# Mutating a nanobody against a desulfoferrodoxin iron-binding domain protein

The target is a bacterial desulfoferrodoxin ferrous iron-binding domain-containing protein, or possibly one domain of it: MELLSGDKISNNNRAANMLRTVFYVCPVCSNVIPAAGQAAISCCGISLPQLEPEEMNGEHMVRIEAVEDEQFVTLDHPMSKTHFISFIAWVSGDRVELVKLYPEVNAQCRLHMRGHGYLYLYCNRHGLMRKRL

The starting binder is a nanobody: QVQLVETGGGLVQAGGSLRLSCAASGNISDFAFTGWFRQAPGKQRELVAAIINRNTKAYADSVKGRFTISRDNTKGSVYLQMNSLKPEDTAVYYCAAGEYVGGEIIVTYWGRGTQVTVSS

The site consists mostly of loops. The target's Pro27, Ile46 and Pro49 offer nonpolar surface to the binder's CDR2 and nearby framework, while the binder's Tyr59 and Asp61 hydrogen-bond to the target's stretch from Ser42 to Ser47. CDR3 reaches the target's Pro27, Ser30, Lys81, Thr82 and Phe84, and CDR1 and CDR2 meet its Arg125. Numbering is sequential along each chain and follows no antibody scheme.

All structures and binding changes here come from a model's predictions, not from measurements. Each trial makes one mutation in the parent sequence, the best design so far, and is compared with it.

## Trial 1: Glu104Arg

The binder's Glu104, in CDR3, only grazes the target's Ser30. With arginine there, predicted binding is about the same, and the parent sequence stays. The new side chain brushes the target's Val28 and Ser30, probably too lightly in this pose for the charge reversal to matter.

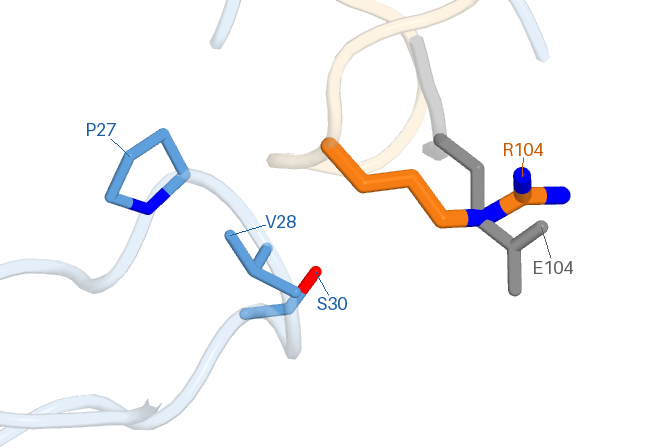
Glu104Arg near the target's Pro27, Val28 and Ser30, with the old side chain in gray (overlaid on the new pose), the new one in orange and target residues in blue. Dashes in these pictures mark polar contacts in a single prediction; the text goes by what most predictions agree on, which may be fewer bonds.

## Trial 2: Ala58Phe

In CDR2, the binder's Ala58 lies at the very edge of contact with the target's Pro27, Ile46, Ser47 and Pro49. Phenylalanine is favored by the calculation and joins the parent sequence.

The ring rests against the target's Pro27, Ile46, Leu48 and Pro49, likely covering a hydrophobic patch that alanine's methyl group leaves mostly bare. The pose also shifts. The binder's Gly102 gains backbone hydrogen bonds to the target's Ser30 and Lys81, while the binder's Asp30 and Asn53 lose theirs to the target's Arg125 and Tyr122, respectively.

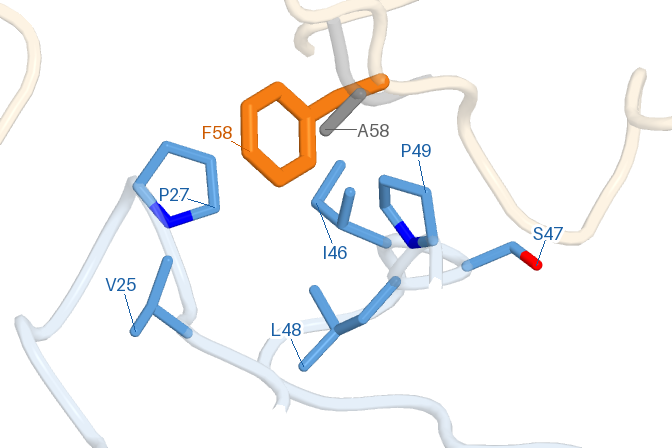
Ala58Phe among the target's Pro27, Ile46, Leu48 and Pro49.

## Trial 3: Tyr100Asn

The binder's Tyr100, in CDR3, now leans on the target's Pro27 and Asn124. Asparagine ranks about level with it and is not kept. The ring's contacts give way to a hydrogen bond from the residue's backbone to the target's Asn124, suggesting that an aromatic group is dispensable here.

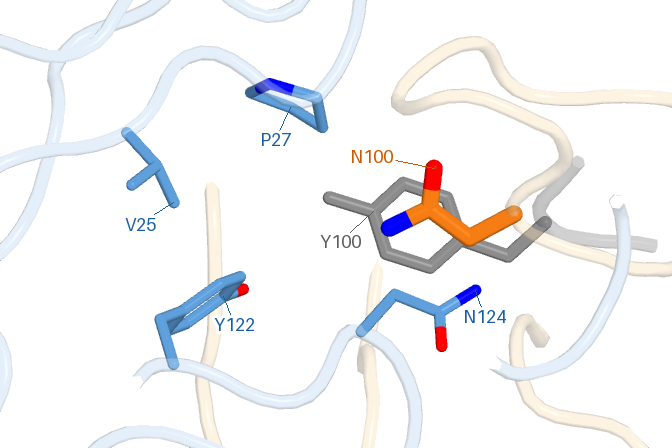
Tyr100Asn with the target's Pro27, Tyr122 and Asn124.

## Trial 4: Phe58Leu

The binder's Phe58 covers the target's Pro27, Ile46, Leu48 and Pro49. The leucine variant ranks far worse and is dropped. The model cannot place this binder with confidence, so there are no reliable contacts to interpret. A smaller side chain may anchor it less well.

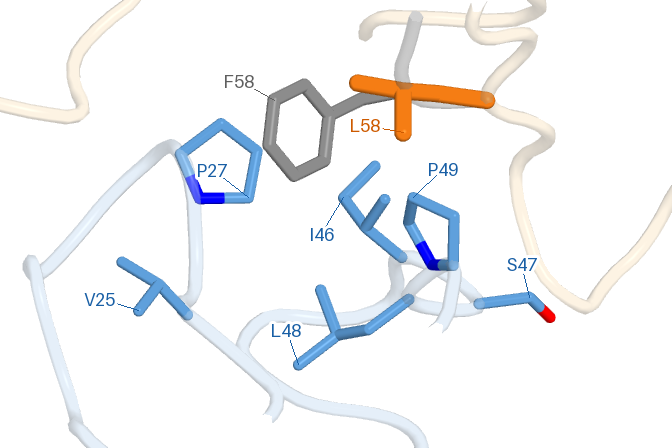
Phe58Leu with the target's Pro27, Ile46, Leu48 and Pro49.

## Trial 5: Phe58Asn

Asparagine takes the place of the same binder ring, which lies across the target's Pro27, Ile46, Leu48 and Pro49. Predicted binding is much weaker, so Phe58 stays. Asn58 keeps those neighbors except Leu48, and CDR3 loses contacts with the target's Pro27, Cys29 and Ser30. A small polar amide is probably a poor match for this greasy surface.

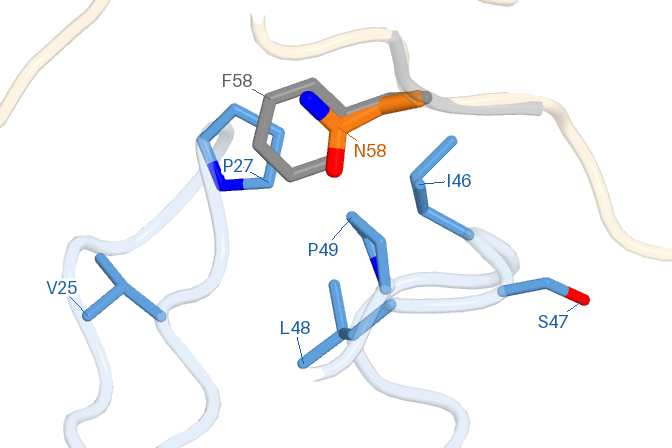
Phe58Asn facing the target's Pro27, Ile46, Leu48 and Pro49.

## Trial 6: Glu104Arg

With Phe58 in place, the binder's Glu104 sits against the target's Cys29. Arginine is predicted to bind more tightly and is carried forward. It touches both Val28 and Cys29 of the target, a job its long aliphatic stem suits. This mutation made no difference in trial 1, so the shifted pose may be what brings it within useful reach.

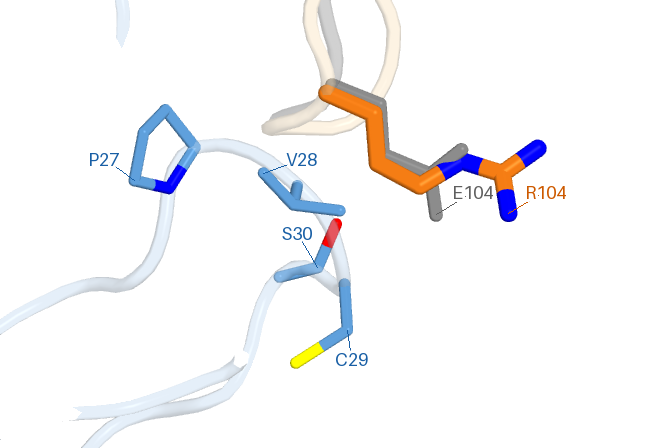
Glu104Arg beside the target's Pro27, Val28, Cys29 and Ser30.

## Trial 7: Glu99Asp

The binder's Glu99, in CDR3, has no lasting contact with the target in the current pose. Shortening it to aspartate has a neutral predicted effect, and the parent sequence is unchanged. Asp99 just skims the target's Thr82 and keeps the same charge, so little changes at the interface.

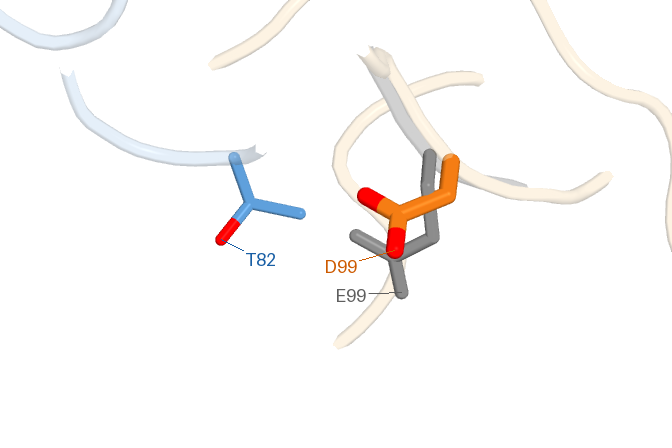
Glu99Asp near the target's Thr82.

## Trial 8: Ile52Phe

In CDR2, the binder's Ile52 rests on the target's Pro27. Phenylalanine is disfavored by the calculation and is set aside. It still meets that proline, but the binder's Gly102 loses its hydrogen bond to the target's Ser30, and the binder's Arg104 leaves the target's Cys29. The bulkier ring may nudge CDR3 out of place without finding any new partner.

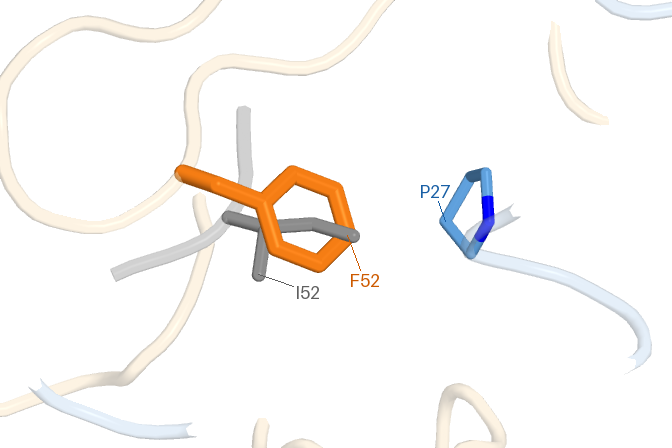
Ile52Phe against the target's Pro27.

## Trial 9: Thr56Asn

The binder's Thr56, also in CDR2, makes only glancing contact with the target's Pro49. Asparagine leaves predicted binding essentially unchanged and is not adopted. It finds no steady partner, while the target's Ser47 trades a hydrogen bond with the binder's Asp61 for one with the binder's Lys64. Position 56 looks peripheral.

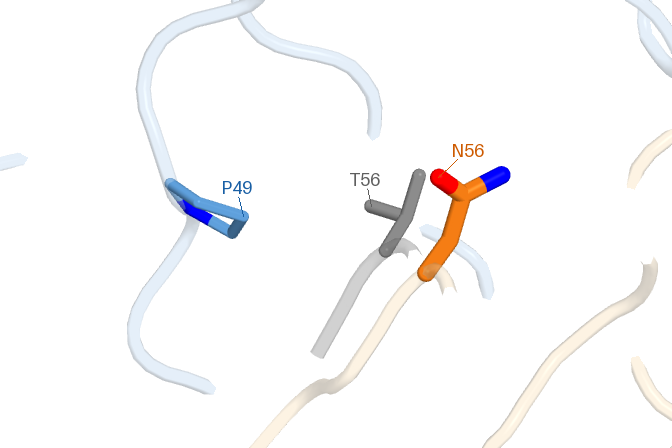
Thr56Asn near the target's Pro49.

## Trial 10: Tyr100Asp

In the current parent sequence, the binder's Tyr100 touches the target's Pro27. The predicted effect of aspartate is positive, and it becomes part of the parent sequence.

Asp100 nestles against the target's Asn124 and hydrogen-bonds to it, although other CDR3 residues lose contacts with the target's Pro27, Ser30 and Lys81. A carboxylate is a good acceptor for an amide, and its charge may suit the target's neighboring Arg125. That could explain why neutral asparagine brought no gain, but trial 3 also lacked Arg104, so the comparison is imperfect.

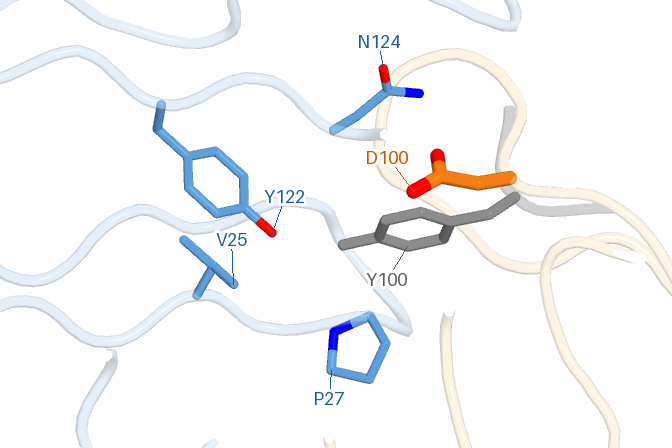
Tyr100Asp with the target's Pro27, Tyr122 and Asn124.

## Trial 11: Ile105Phe

The binder's Ile105, in CDR3, forms a main-chain hydrogen bond with the target's Pro27. Phenylalanine ranks about the same, so isoleucine remains. The bond survives and the ring adds contact with the proline. However, the binder's Ile52 loses that same proline, and its Asn53 lets go of the target's Asn124 and Arg125. The gains and losses may cancel.

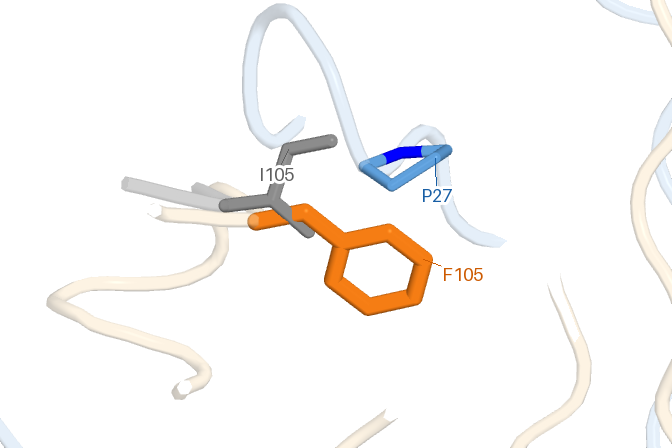
Ile105Phe beside the target's Pro27.

## Trial 12: Glu99Asp

The binder's Glu99 still has no steady partner on the target. With aspartate, predicted binding hardly moves, and the mutation is not kept. Asp99 makes no lasting contact either. The hydrogen bond from the binder's Asp100 to the target's Asn124 disappears at no evident cost, so that bond alone may not explain trial 10.

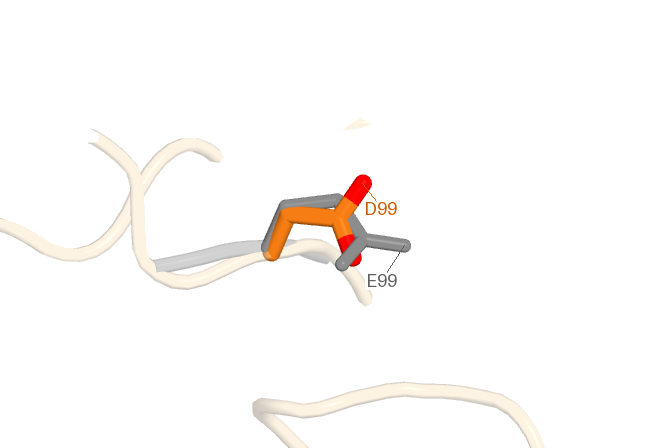
Glu99Asp, with no target residue close enough to be drawn.

## Trial 13: Gly102Tyr

The binder's Gly102, in CDR3, pairs backbone to backbone with the target's Lys81. Tyrosine is neither favored nor disfavored by the calculation, so glycine stays. The hydrogen bond holds, and the ring settles against the target's Lys81 and Pro103. There seems to be room for a large side chain, though the contacts do not explain why it brings no gain.

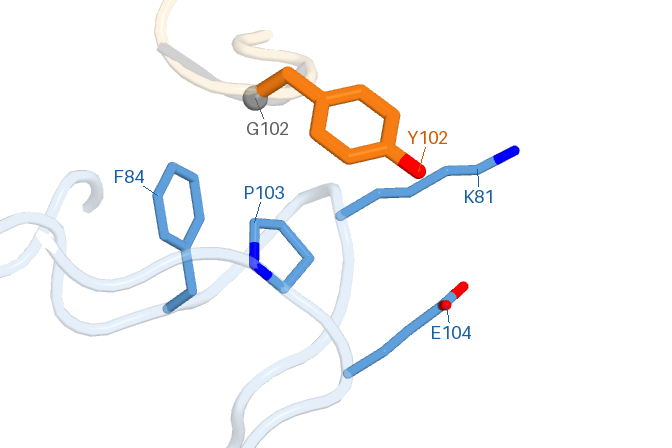
Gly102Tyr with the target's Lys81, Phe84, Pro103 and Glu104.

## Trial 14: Ile105Leu

Leucine replaces the binder's Ile105, whose backbone bonds to the target's Pro27. The predicted effect is negligible, and the parent sequence stands. Leu105 keeps the bond and adds side-chain contact with the proline, while the binder's Gly102 and Gly103 gain backbone hydrogen bonds to the target's Ser30. Extra contacts in a model do not necessarily improve its ranking.

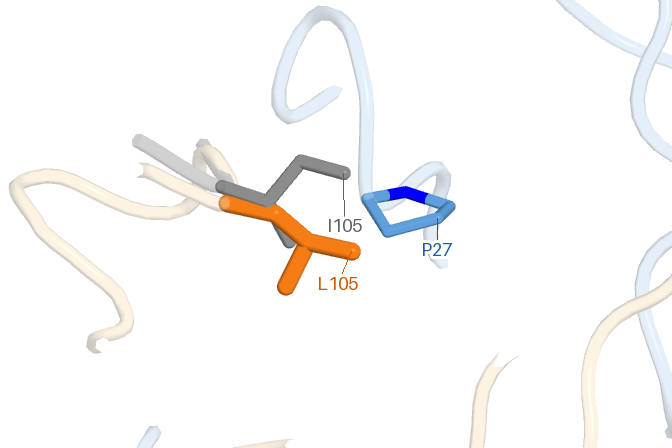
Ile105Leu next to the target's Pro27.

## Trial 15: Phe58Ile

The binder's Phe58 still spans the target's Pro27, Ile46, Leu48 and Pro49. The isoleucine variant is predicted to bind more weakly and is discarded. Ile58 misses the target's Leu48, and the binder's Asn53 moves from the target's Asn124 and Arg125 to its Tyr122. Isoleucine is hydrophobic, but it appears too short to cover the whole patch.

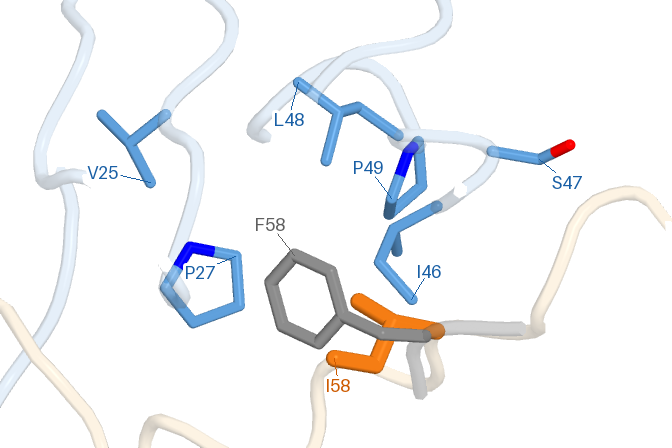
Phe58Ile among the target's Pro27, Ile46, Leu48 and Pro49.

## Trial 16: Phe58Leu

Leucine replaces the binder's ring over the target's Pro27, Ile46, Leu48 and Pro49, now with Asp100 and Arg104 present. It ranks worse, and Phe58 is retained. The drop is smaller than in trial 4, perhaps because those CDR3 mutations help hold the pose. Leu58 also falls short of the target's Leu48, which points again to the reach of the flat ring.

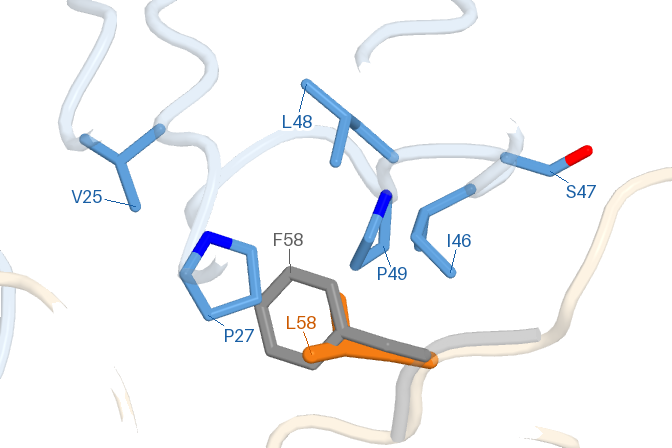
Phe58Leu over the target's Pro27, Ile46, Leu48 and Pro49.

## Trial 17: Ile105Trp

The binder's Ile105 holds the target's Pro27 through a backbone hydrogen bond. Predicted binding with tryptophan is comparable, and the parent sequence is kept. The bond persists and the indole meets the proline, while the binder's Ile52 and Asn53 lose the same contacts as in trial 11. Every residue tried here preserves the backbone bond, which may be why they rank alike.

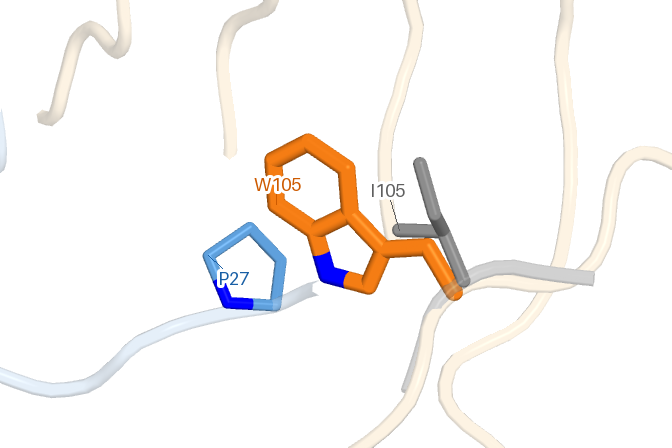
Ile105Trp against the target's Pro27.

## Trial 18: Gly102Ala

Alanine adds a methyl group to the binder's Gly102, the backbone partner of the target's Lys81. The variant ranks about even and is not carried forward. That pairing remains, although the binder's Asp100 loses its hydrogen bond to the target's Asn124. As with tyrosine, the main chain seems to matter more than the side chain.

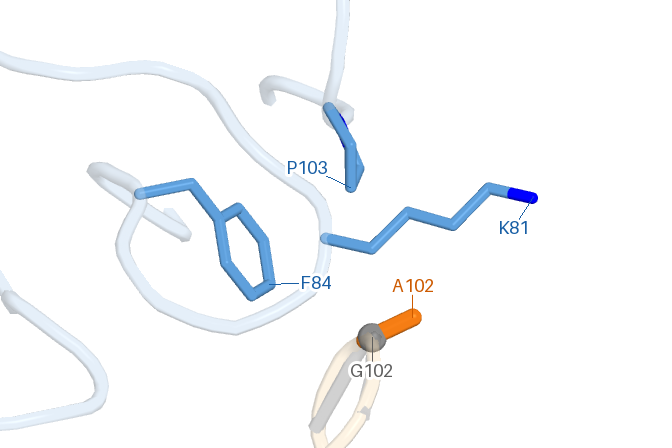
Gly102Ala near the target's Lys81, Phe84 and Pro103.

## The final design

The best design, from trial 10, combines Ala58Phe, Tyr100Asp and Glu104Arg: QVQLVETGGGLVQAGGSLRLSCAASGNISDFAFTGWFRQAPGKQRELVAAIINRNTKFYADSVKGRFTISRDNTKGSVYLQMNSLKPEDTAVYYCAAGEDVGGRIIVTYWGRGTQVTVSS

It ranks far better than the starting binder, and its interface is predicted with confidence. In this model, the binder's Arg104 also hydrogen-bonds to the backbone of the target's Val28.

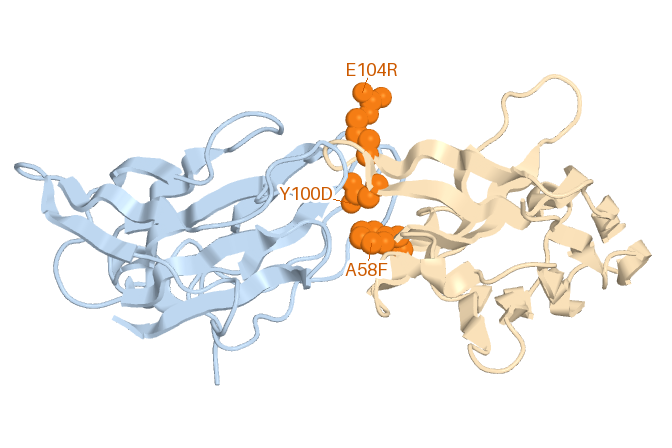
The final complex, with the target in pale blue, the binder in pale orange and the side chains that differ from the start as orange spheres.

## What this target wants from a binder

Above all, the predictions favor an aromatic ring at binder position 58, where phenylalanine covers the target's Pro27, Ile46, Leu48 and Pro49. With that ring in place, they favor arginine at 104, along the target's Val28 and Cys29. On top of both, they favor aspartate at 100, beside the target's Asn124.

Backbone hydrogen bonds carry much of the remaining modelled interface, linking the binder's Tyr59, Gly102 and Ile105 to the target's Ser47, Lys81 and Pro27, respectively. The binder's Asp61 bonds to the target's Ser42, Gly45 and Ser47, and its Asn53 to the target's Asn124, though neither was mutated.

The calculation is indifferent to the substitutions tried at binder positions 56, 99, 102 and 105, even large rings at the last two. It disfavors smaller or polar side chains at 58, and phenylalanine at 52, where the more compact isoleucine is the better predicted fit.